Student: A tyrosine on one of the target's helices sits beside a glutamate at the antibody's binding site. What are the molecules around it?

The target, a response regulator transcription factor from Deinococci: MAKKILIADDHALFRIGIRYALNAKKFNVVAEAATGYEAINLALLEQPDLAILDIKMPELDGIAACKEILKYSPNTLIIMLTTFEEPAILLAAKKAGAKACLSKETEIDVLVKKLEDILKYPNYSWFPNIEVPELTNRESQVLKLLVDGLSNKEIAKELSLSPETVKDYLQNIYQKLGVSDRHAASKKSRELGLLMFA

The starting antibody Fv: VH: EVQLVESGGSVVQPGRALRLSCAASGITFKGPLYYWVRQAPGKGLEWLGVILGDSDLKYYADSVKGRFTISRDNSKNTLYLQMNSLRIEDTAVYYCAKEEFEPGTSRKLTFVWGQGTTVTVSS VL: QSVLTQPRSVSGSPGQSVTISCTGTSSSDISKPYVSWYQQHPGKAPKFMIYDDSKRPSGVPDRFSGSKSGNTASLIISGLQAEDEADYYCSSYPTSSPRVFGGGTQLTVL

Backbone model:
């Protein structure tokens, strides 16, 4: 029996190309979603063996869709296929229950091999080791406001903290990110993807 | 053939609450996306929110977030819009709509609108 | 502030073709996400006319067609008939935004 696949990506030409290639390779693309909500709805309806999800989709992102799909189609094996490589984004995908994350630039033969591997070893995680600095909730709030361009005084006012306390949070953030000033912290946070879904 | 019928529209004062109903026929609430949409007098259409038929997942437009709640009762095939803290600008015809995919196709869509129910918020 | 721009009105004579445009703004790109089109006669609910940029639902006459080029979607009505006189709305989900409607276009059949 051909394995049932759901493809979820808002880029129509990309989806069409993948569908054609997978159908040629003993897979059955039973559903195509253009949004995260459609992906969840179609997974519930079709109970696919595999789902290939883009991370960035309108209305609901692919990481959130992954979590919801697994609630209602728990035997579906999920692969993220995306342009995002930031470590914090990959970690969120892994924590959401995805089995692998591959670049959209991945050649079709490599993708097919990965799908076959995942079906053969469904309990194995195909993610690399991912290292992302762990910020506390408060540190993340301070970092977000820093990235939005607020001064220490403005951050202090926004969070009902003293400026001295904000300075202490910032020093902890700099140490965890391995940087020495706010410009470098802002740059590093973007490189790691730390605030993409916050 | 799917039909949606809204009800519960009335004239209410600002600050009051009202609950609209959308009765669906010919289906169970499994798998489809349900929307609420409104149209103020002489104005265009505005999406208010969405609920998946078998999920607690909901989304609301910023204009109504925190004031409006979408819910459903699958035993009655009925969708609800609970509207709290109503304002004069909430005066509109309110529609429910259903989006679903045809079984056995990869992406053939149907989208059905109800006939609308009128809410007037005035002092 | 509609993020999808439609002309306020268009007109045509019976038998002619008309085109209704729907354009995203600089902050709302509709080149990737699908566009749908809805027809609304006065006092009536909207009707689903076009989805996925160019597909017709069952029951929609083939004189209605849709296309998209870059950041502009078009609804084309050929062989214009009196009953086509209505308001027409585009809808899409540009750039991480929830779904939105265009401002609507009033079609008058002369």
């Amino acid at each position: 029996m051909a394995k049932k696949i759901l493809i979820a990506d808002d880029h129509a030409l990309f989806r069409i190309g993948i569908r054609y290639a997978l159908n040629a390779k003993k897979f059955n693309v039973v559903a195509e979603a253009a949004t995260g909500y459609e992906a969840i709805n179609l997974a519930l309806l079709e109970q696919p063996d595999l789902a290939i999800l883009d991370i960035k989709m309108p209305e609901l992102d692919g990481i959130a869709a992954c979590k919801e799909i697994l609630k209602y189609s728990p035997n579906t094996l999920i692969i993220m296929l995306t342009t995002f490589e930031e470590p914090a984004i990959l970690l969120a995908a892994k924590k959401a229950g995805a089995k692998a994350c591959l670049s959209k630039e991945t050649e079709i033969d490599v993708l097919v091999k990965k799908l076959e591997d995942i079906l053969k070893y469904p309990n194995y995680s195909w993610f690399p080791n991912i290292e992302v600095p762990e910020l506390t909730n408060r540190e993340s709030q301070v970092l977000k406001l820093l990235v939005d361009g607020l001064s220490n005084k403005e951050i202090a006012k926004e969070l009902s903290l003293s400026p001295e306390t904000v300075k202490d949070y910032l020093q902890n953030i700099y140490q965890k990110l391995g940087v020495s000033d706010r410009h470098a912290a802002s740059k590093k946070s973007r490189e790691l993807g730390l605030l993409m879904f916050a | 053939e799917v039909q949606l019928v809204e009800s519960g529209g009335s004239v209410v004062q600002p600050g009051r609450a009202l609950r609209l109903s959308c009765a669906a026929s010919g289906i169970t609430f499994k798998g489809p996306l349900y929307y609420w949409v409104r149209q103020a007098p002489g104005k265009g259409l505005e999406w208010l929110g969405v609920i998946l038929g078998d999920s607690d997942l909901k989304y609301y437009a910023d204009s109504v977030k925190g004031r409006f709640t979408i819910s459903r009762d699958n035993s009655k095939n009925t969708l609800y819009l609970q509207m709290n803290s109503l304002r004069i600008e909430d005066t509109a015809v309110y529609y429910c709509a259903k989006e679903e995919f045809e079984p056995g196709t990869s992406r053939k869509l149907t989208f059905v609108w109800g006939q609308g129910t009128t809410v007037t918020v005035s002092s | 502030q509609s993020v999808l721009t439609q002309p306020r009105s268009v007109s045509g004579s019976p038998g002619q073709s008309v085109t209704i445009s729907c354009t995203g703004t600089s902050s709302s790109d509709i080149s990737k996400p699908y566009v749908s089109w809805y027809q609304q006669h006065p006092g009536k609910a909207p009707k689903f006319m076009i989805y996925d940029d160019s597909k017709r639902p069952s029951g929609v006459p083939d004189r209605f067609s849709g296309s998209k080029s870059g950041n502009t979607a078009s609804l084309i009505i050929s062989g214009l008939q009196a009953e086509d006189e209505a308001d027409y709305y585009c809808s899409s989900y540009p750039t991480s935004s929830p779904r939105v409607f265009g401002g609507g276009t009033q079609l008058t059949v002369l």

Tutor: Several antibody loops surround that pair, target Tyr37 and Glu38, with numbering sequential along each chain. Every structure and binding change here is computed, not measured. Each trial is compared with the reference, the best design so far.

Student: What happens with VH Ser106 to Gly, where the serine makes a backbone hydrogen bond to target Glu32?

Tutor: The variant is predicted to bind more tightly and becomes the reference. Glycine only grazes target residues 30 to 32 and Leu42, while VH Ser55 gains a hydrogen bond to target Glu68. A smaller, more flexible residue may help the loop settle.

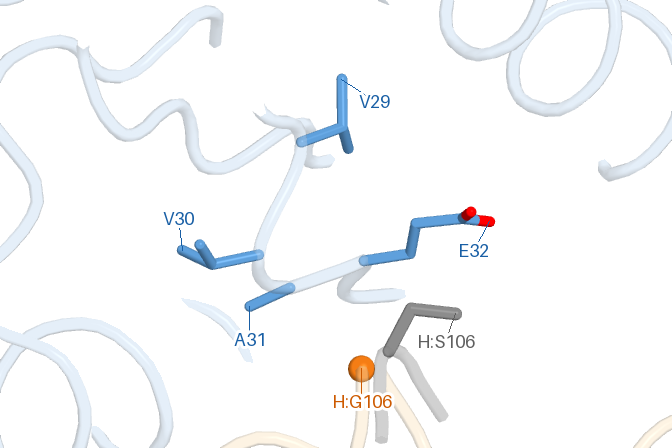
VH Ser106 to Gly near target Val30, Ala31 and Glu32, with the old side chain gray, the new orange and the target blue. Each close-up shows one of several predicted models, with close polar atoms joined by dashes; only those that persist from model to model count as bonds in the text.

Student: And changing that lightly touching VH Gly106 to Asp?

Tutor: It is predicted to bind far more weakly, with no reliable pose. A carboxylate probably fits poorly beside hydrophobic residues and the target's acidic Glu32.

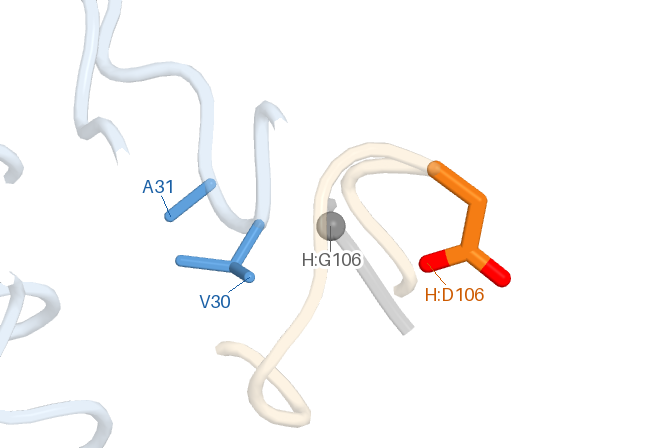
VH Gly106 to Asp, overlaid on the earlier pose near target Val30 and Ala31.

Student: Next come VH Pro32 to Ser and VL Lys32 to Arg. The proline brushes target Asn41, and the lysine lies against target His11.

Tutor: Together they are predicted to bind more tightly, and both enter the reference. The serine's backbone hydrogen-bonds to Asn41. The arginine keeps His11 and forms a salt bridge with target Asp10, despite target Lys104 nearby. Either new bond could explain the gain.

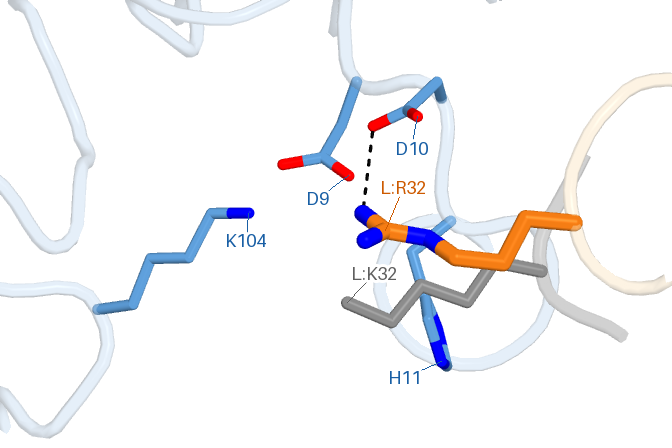
VL Lys32 to Arg beside target Asp10, His11 and Lys104.

Student: What about VH Ser32 to Gly, at that Asn41 bond, with VH Glu102 to Asp, which just reaches target Glu46?

Tutor: This pair is predicted to bind much more weakly, and no dependable pose emerges. Glycine might loosen the first heavy-chain loop, but either replacement could be responsible.

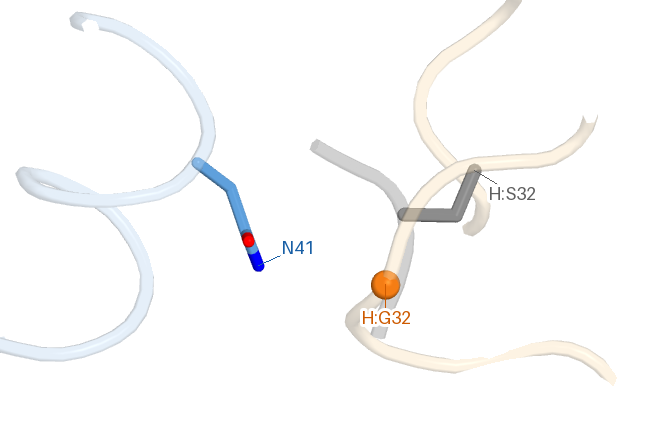
VH Ser32 to Gly beside target Asn41.

Student: Suppose we change VH Glu102 to Leu and VH Gly104 to Ser. The glutamate skims target Glu46, and the glycine's backbone hydrogen-bonds to it.

Tutor: Again the design is predicted to bind far more weakly. Serine keeps the bond, and leucine finds no lasting contact. The contacts don't explain so large a loss.

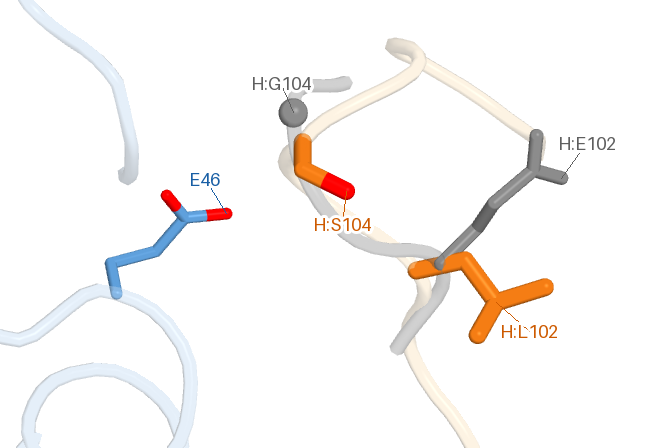
VH Gly104 to Ser and Glu102 to Leu near target Glu46.

Student: How about VH Leu57 to Ile with VH Leu109 to Lys? Leu57 rests on target Tyr37, Leu60 and Glu68, while Leu109 has no steady contact.

Tutor: The result is predicted to bind more tightly, so the reference takes both. Isoleucine keeps Tyr37 and Glu68, lysine forms a salt bridge with target Glu38, and VH Gly106 gains a backbone bond to target Glu32. The added charge pairing is a plausible cause, though it isn't tested alone.

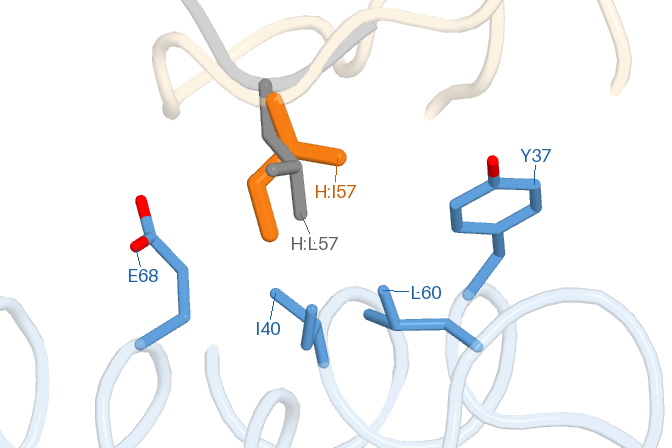
VH Leu57 to Ile among target Tyr37, Ile40, Leu60 and Glu68.

Student: Now take VH Ser55 to Gln and VL Arg32 to Pro. The serine bonds to target Glu68 and touches Tyr72; the arginine meets target Asp10 and His11.

Tutor: That combination is predicted to bind much more weakly and has no trustworthy pose. Proline cannot make the salt bridge, and glutamine may be too long for the serine's place.

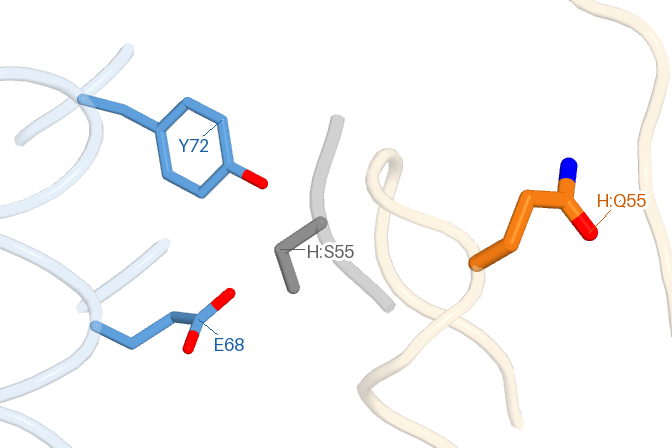
VH Ser55 to Gln, overlaid on the earlier pose near target Glu68 and Tyr72.

Student: What of VH Gly104 to Tyr, at the Glu46 bond, with VL Tyr93 to Arg, whose ring covers target Thr35, Pro58 and Glu59?

Tutor: They are predicted to bind far more weakly. Arginine keeps those neighbors and adds a salt bridge to Glu59, but the new tyrosine makes no stable contact. The pose moves, separating VH Leu52 from target Tyr37 and VH Ser55 from target Glu68. One new salt bridge apparently cannot offset that disruption.

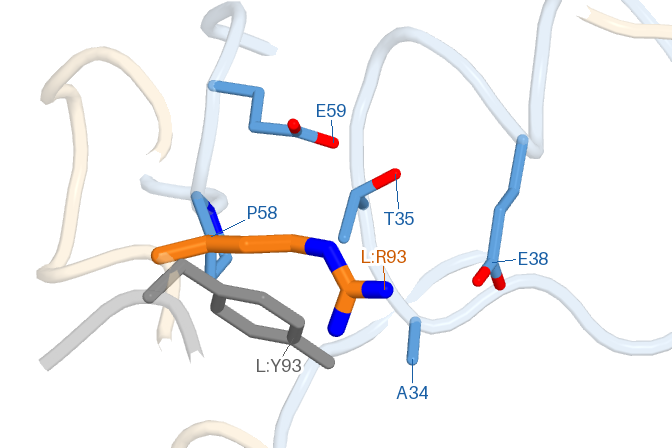
VL Tyr93 to Arg near target Thr35, Pro58 and Glu59.

Student: And VH Ile57 to Tyr alone, where isoleucine sits against target Tyr37 and Glu68?

Tutor: This one is predicted to bind much more weakly. The tyrosine has no consistent contact, the antibody shifts, and VH Leu52 loses Tyr37. The ring is probably too bulky for a space that accepts leucine or isoleucine.

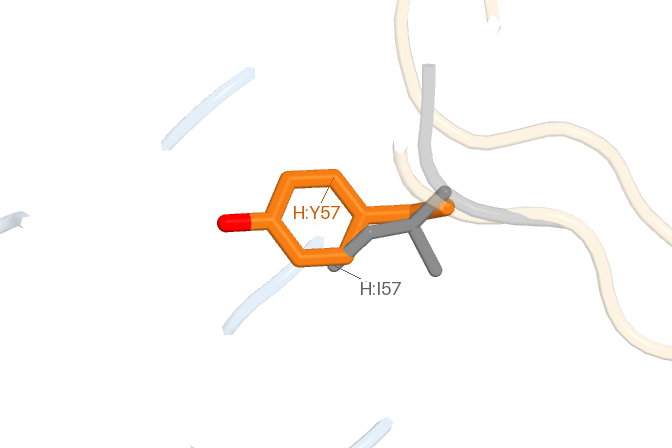
VH Ile57 to Tyr, with the old binder overlaid on the new pose and no target residue close enough to draw.

Student: VH Arg107 forms a salt bridge with target Glu38 and bonds to the backbone of Glu32, close to the target's own Arg15. What does Arg107 to Tyr do?

Tutor: With tyrosine, the antibody is predicted to bind far more weakly, and its placement becomes uncertain. Arginine's long reach and charged tip likely serve both partners, outweighing any repulsion from Arg15.

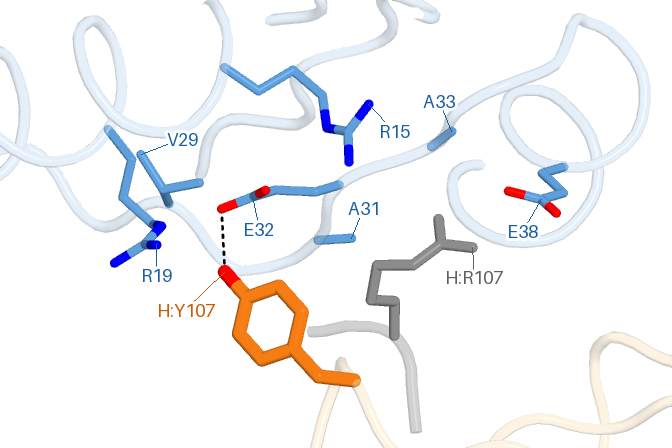
VH Arg107 to Tyr among target Arg15, Glu32 and Glu38.

Student: Consider VH Asp54 to Leu with VH Phe101 to Ile. The aspartate grazes target Leu44 and Tyr72; the phenylalanine presses on target Glu38 and Leu42.

Tutor: The variant is predicted to bind about as tightly, so the reference stands. Leucine contacts target Leu44 and Leu45, and isoleucine keeps the phenylalanine's partners. The third heavy-chain loop trades its backbone bonds at VH 104 and 106 for one to target Val30. Gains and losses may cancel.

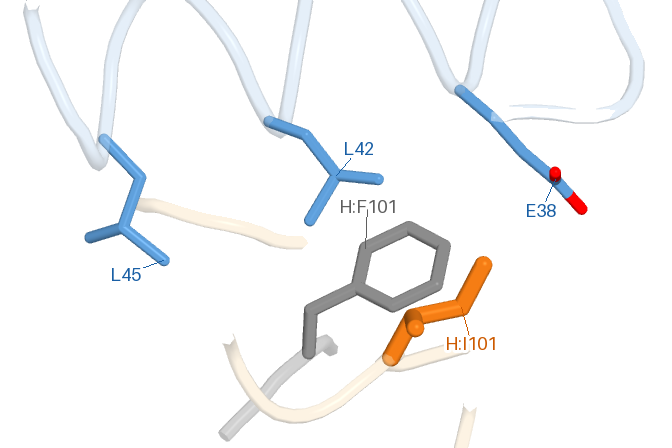
VH Phe101 to Ile beside target Glu38, Leu42 and Leu45.

Student: What if VH Gly104 to Ile accompanies VH Arg107 to Gln, at the residues holding target Glu46, Glu32 and Glu38?

Tutor: Then it is predicted to bind much more weakly. Isoleucine touches target Val30, glutamine holds nothing steadily, and the pose shifts. Losing the arginine's charge may matter, but every trial replacing Gly104 also fares badly, always alongside another change.

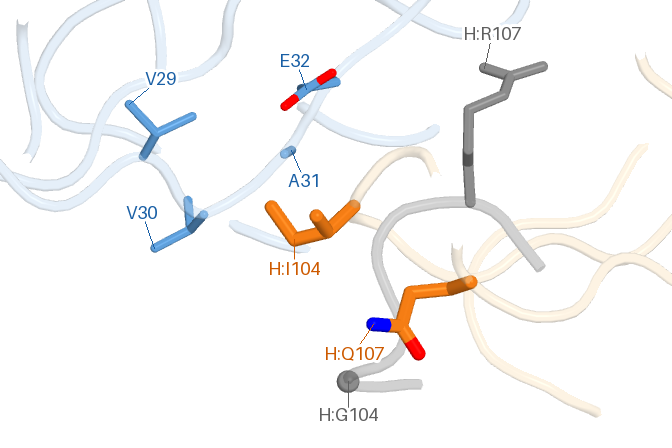
VH Arg107 to Gln and Gly104 to Ile near target Val30 and Glu32, with the old binder overlaid on the new pose.

Student: On VL, take Tyr34 to Asp and Tyr93 to Asn. Tyr34 bonds to target Arg15 and touches Ala34; Tyr93 covers target Thr35, Pro58 and Glu59.

Tutor: The pair is predicted to bind far more weakly, without a credible pose. Aspartate could in principle pair with Arg15, but short polar side chains probably cannot replace the rings' reach and surface.

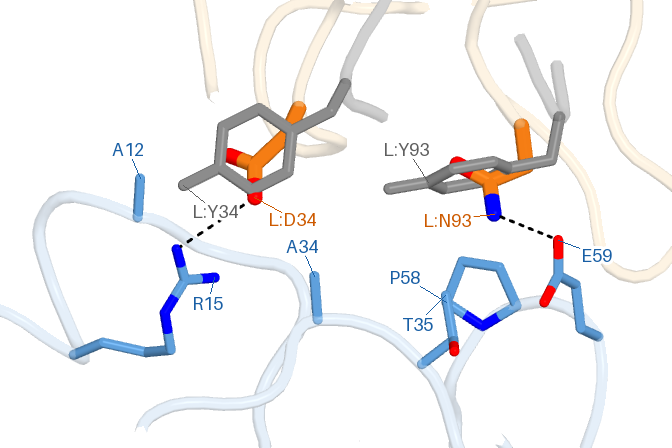
VL Tyr93 to Asn and Tyr34 to Asp near target Arg15, Ala34, Thr35, Pro58 and Glu59.

Student: And VH Ile57 to Asn with VH Phe101 to Val, where the first meets target Tyr37 and Glu68, and the second Glu38 and Leu42?

Tutor: These too are predicted to bind much more weakly, with no convincing pose. Both reduce hydrophobic surface, which may leave the helix poorly covered.

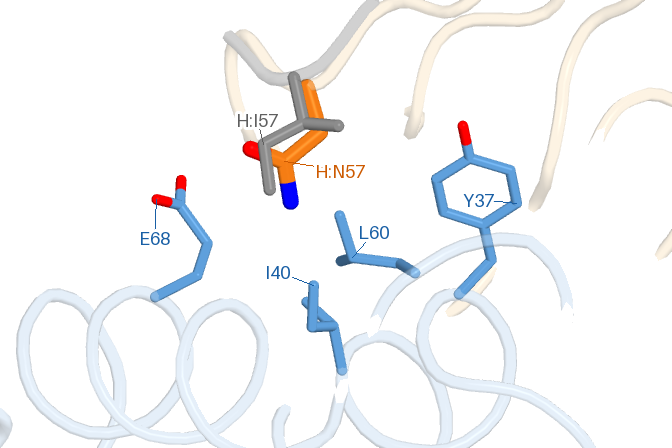
VH Ile57 to Asn, overlaid on the earlier pose near target Tyr37 and Glu68.

Student: What about VH Lys30 to Met, where lysine lies along target Leu44?

Tutor: It is predicted to bind about equally well, and the reference stays. Methionine only brushes Leu44, while small contacts appear elsewhere. The lysine's charge seems dispensable.

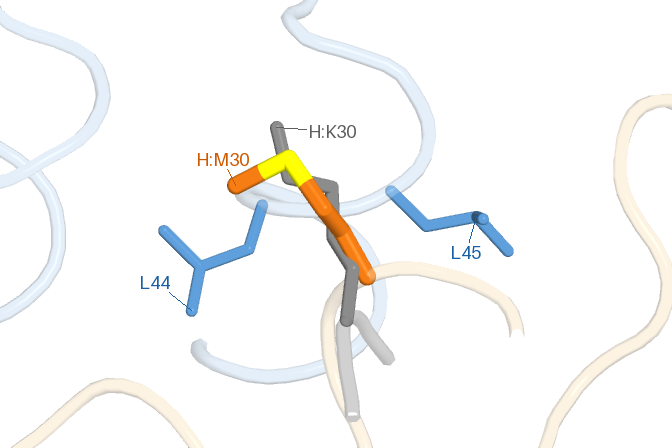
VH Lys30 to Met near target Leu44 and Leu45.

Student: Which design comes out best?

Tutor: The one carrying VH Pro32 to Ser, Leu57 to Ile, Ser106 to Gly and Leu109 to Lys, plus VL Lys32 to Arg. It is predicted to bind far more tightly than the start, with a confidently modelled interface.

Its sequence: VH: EVQLVESGGSVVQPGRALRLSCAASGITFKGSLYYWVRQAPGKGLEWLGVILGDSDIKYYADSVKGRFTISRDNSKNTLYLQMNSLRIEDTAVYYCAKEEFEPGTGRKKTFVWGQGTTVTVSS VL: QSVLTQPRSVSGSPGQSVTISCTGTSSSDISRPYVSWYQQHPGKAPKFMIYDDSKRPSGVPDRFSGSKSGNTASLIISGLQAEDEADYYCSSYPTSSPRVFGGGTQLTVL

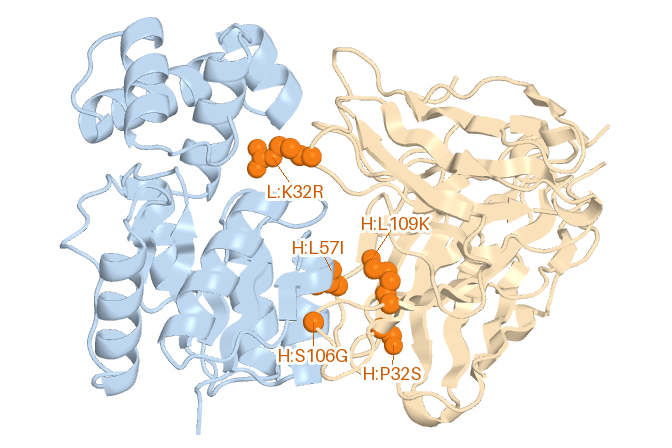
The final complex, with the target pale blue, the binder pale orange and the changed side chains as orange spheres.

Student: So what does this target want?

Tutor: The predictions favor aliphatic side chains around target Tyr37, notably at VH 52 and 57, and a sizable hydrophobic residue at VH 101. They favor positive charges facing the target's acids: VH Arg107 and Lys109 at Glu38, and VL Arg32 at Asp10. They also favor keeping VH Ser32, Ser55, Gly104 and Gly106 and the VL tyrosines 34 and 93, though much of this evidence comes from paired replacements. The clearest things to avoid are aspartate at VH 106 and tyrosine at VH 57 or 107.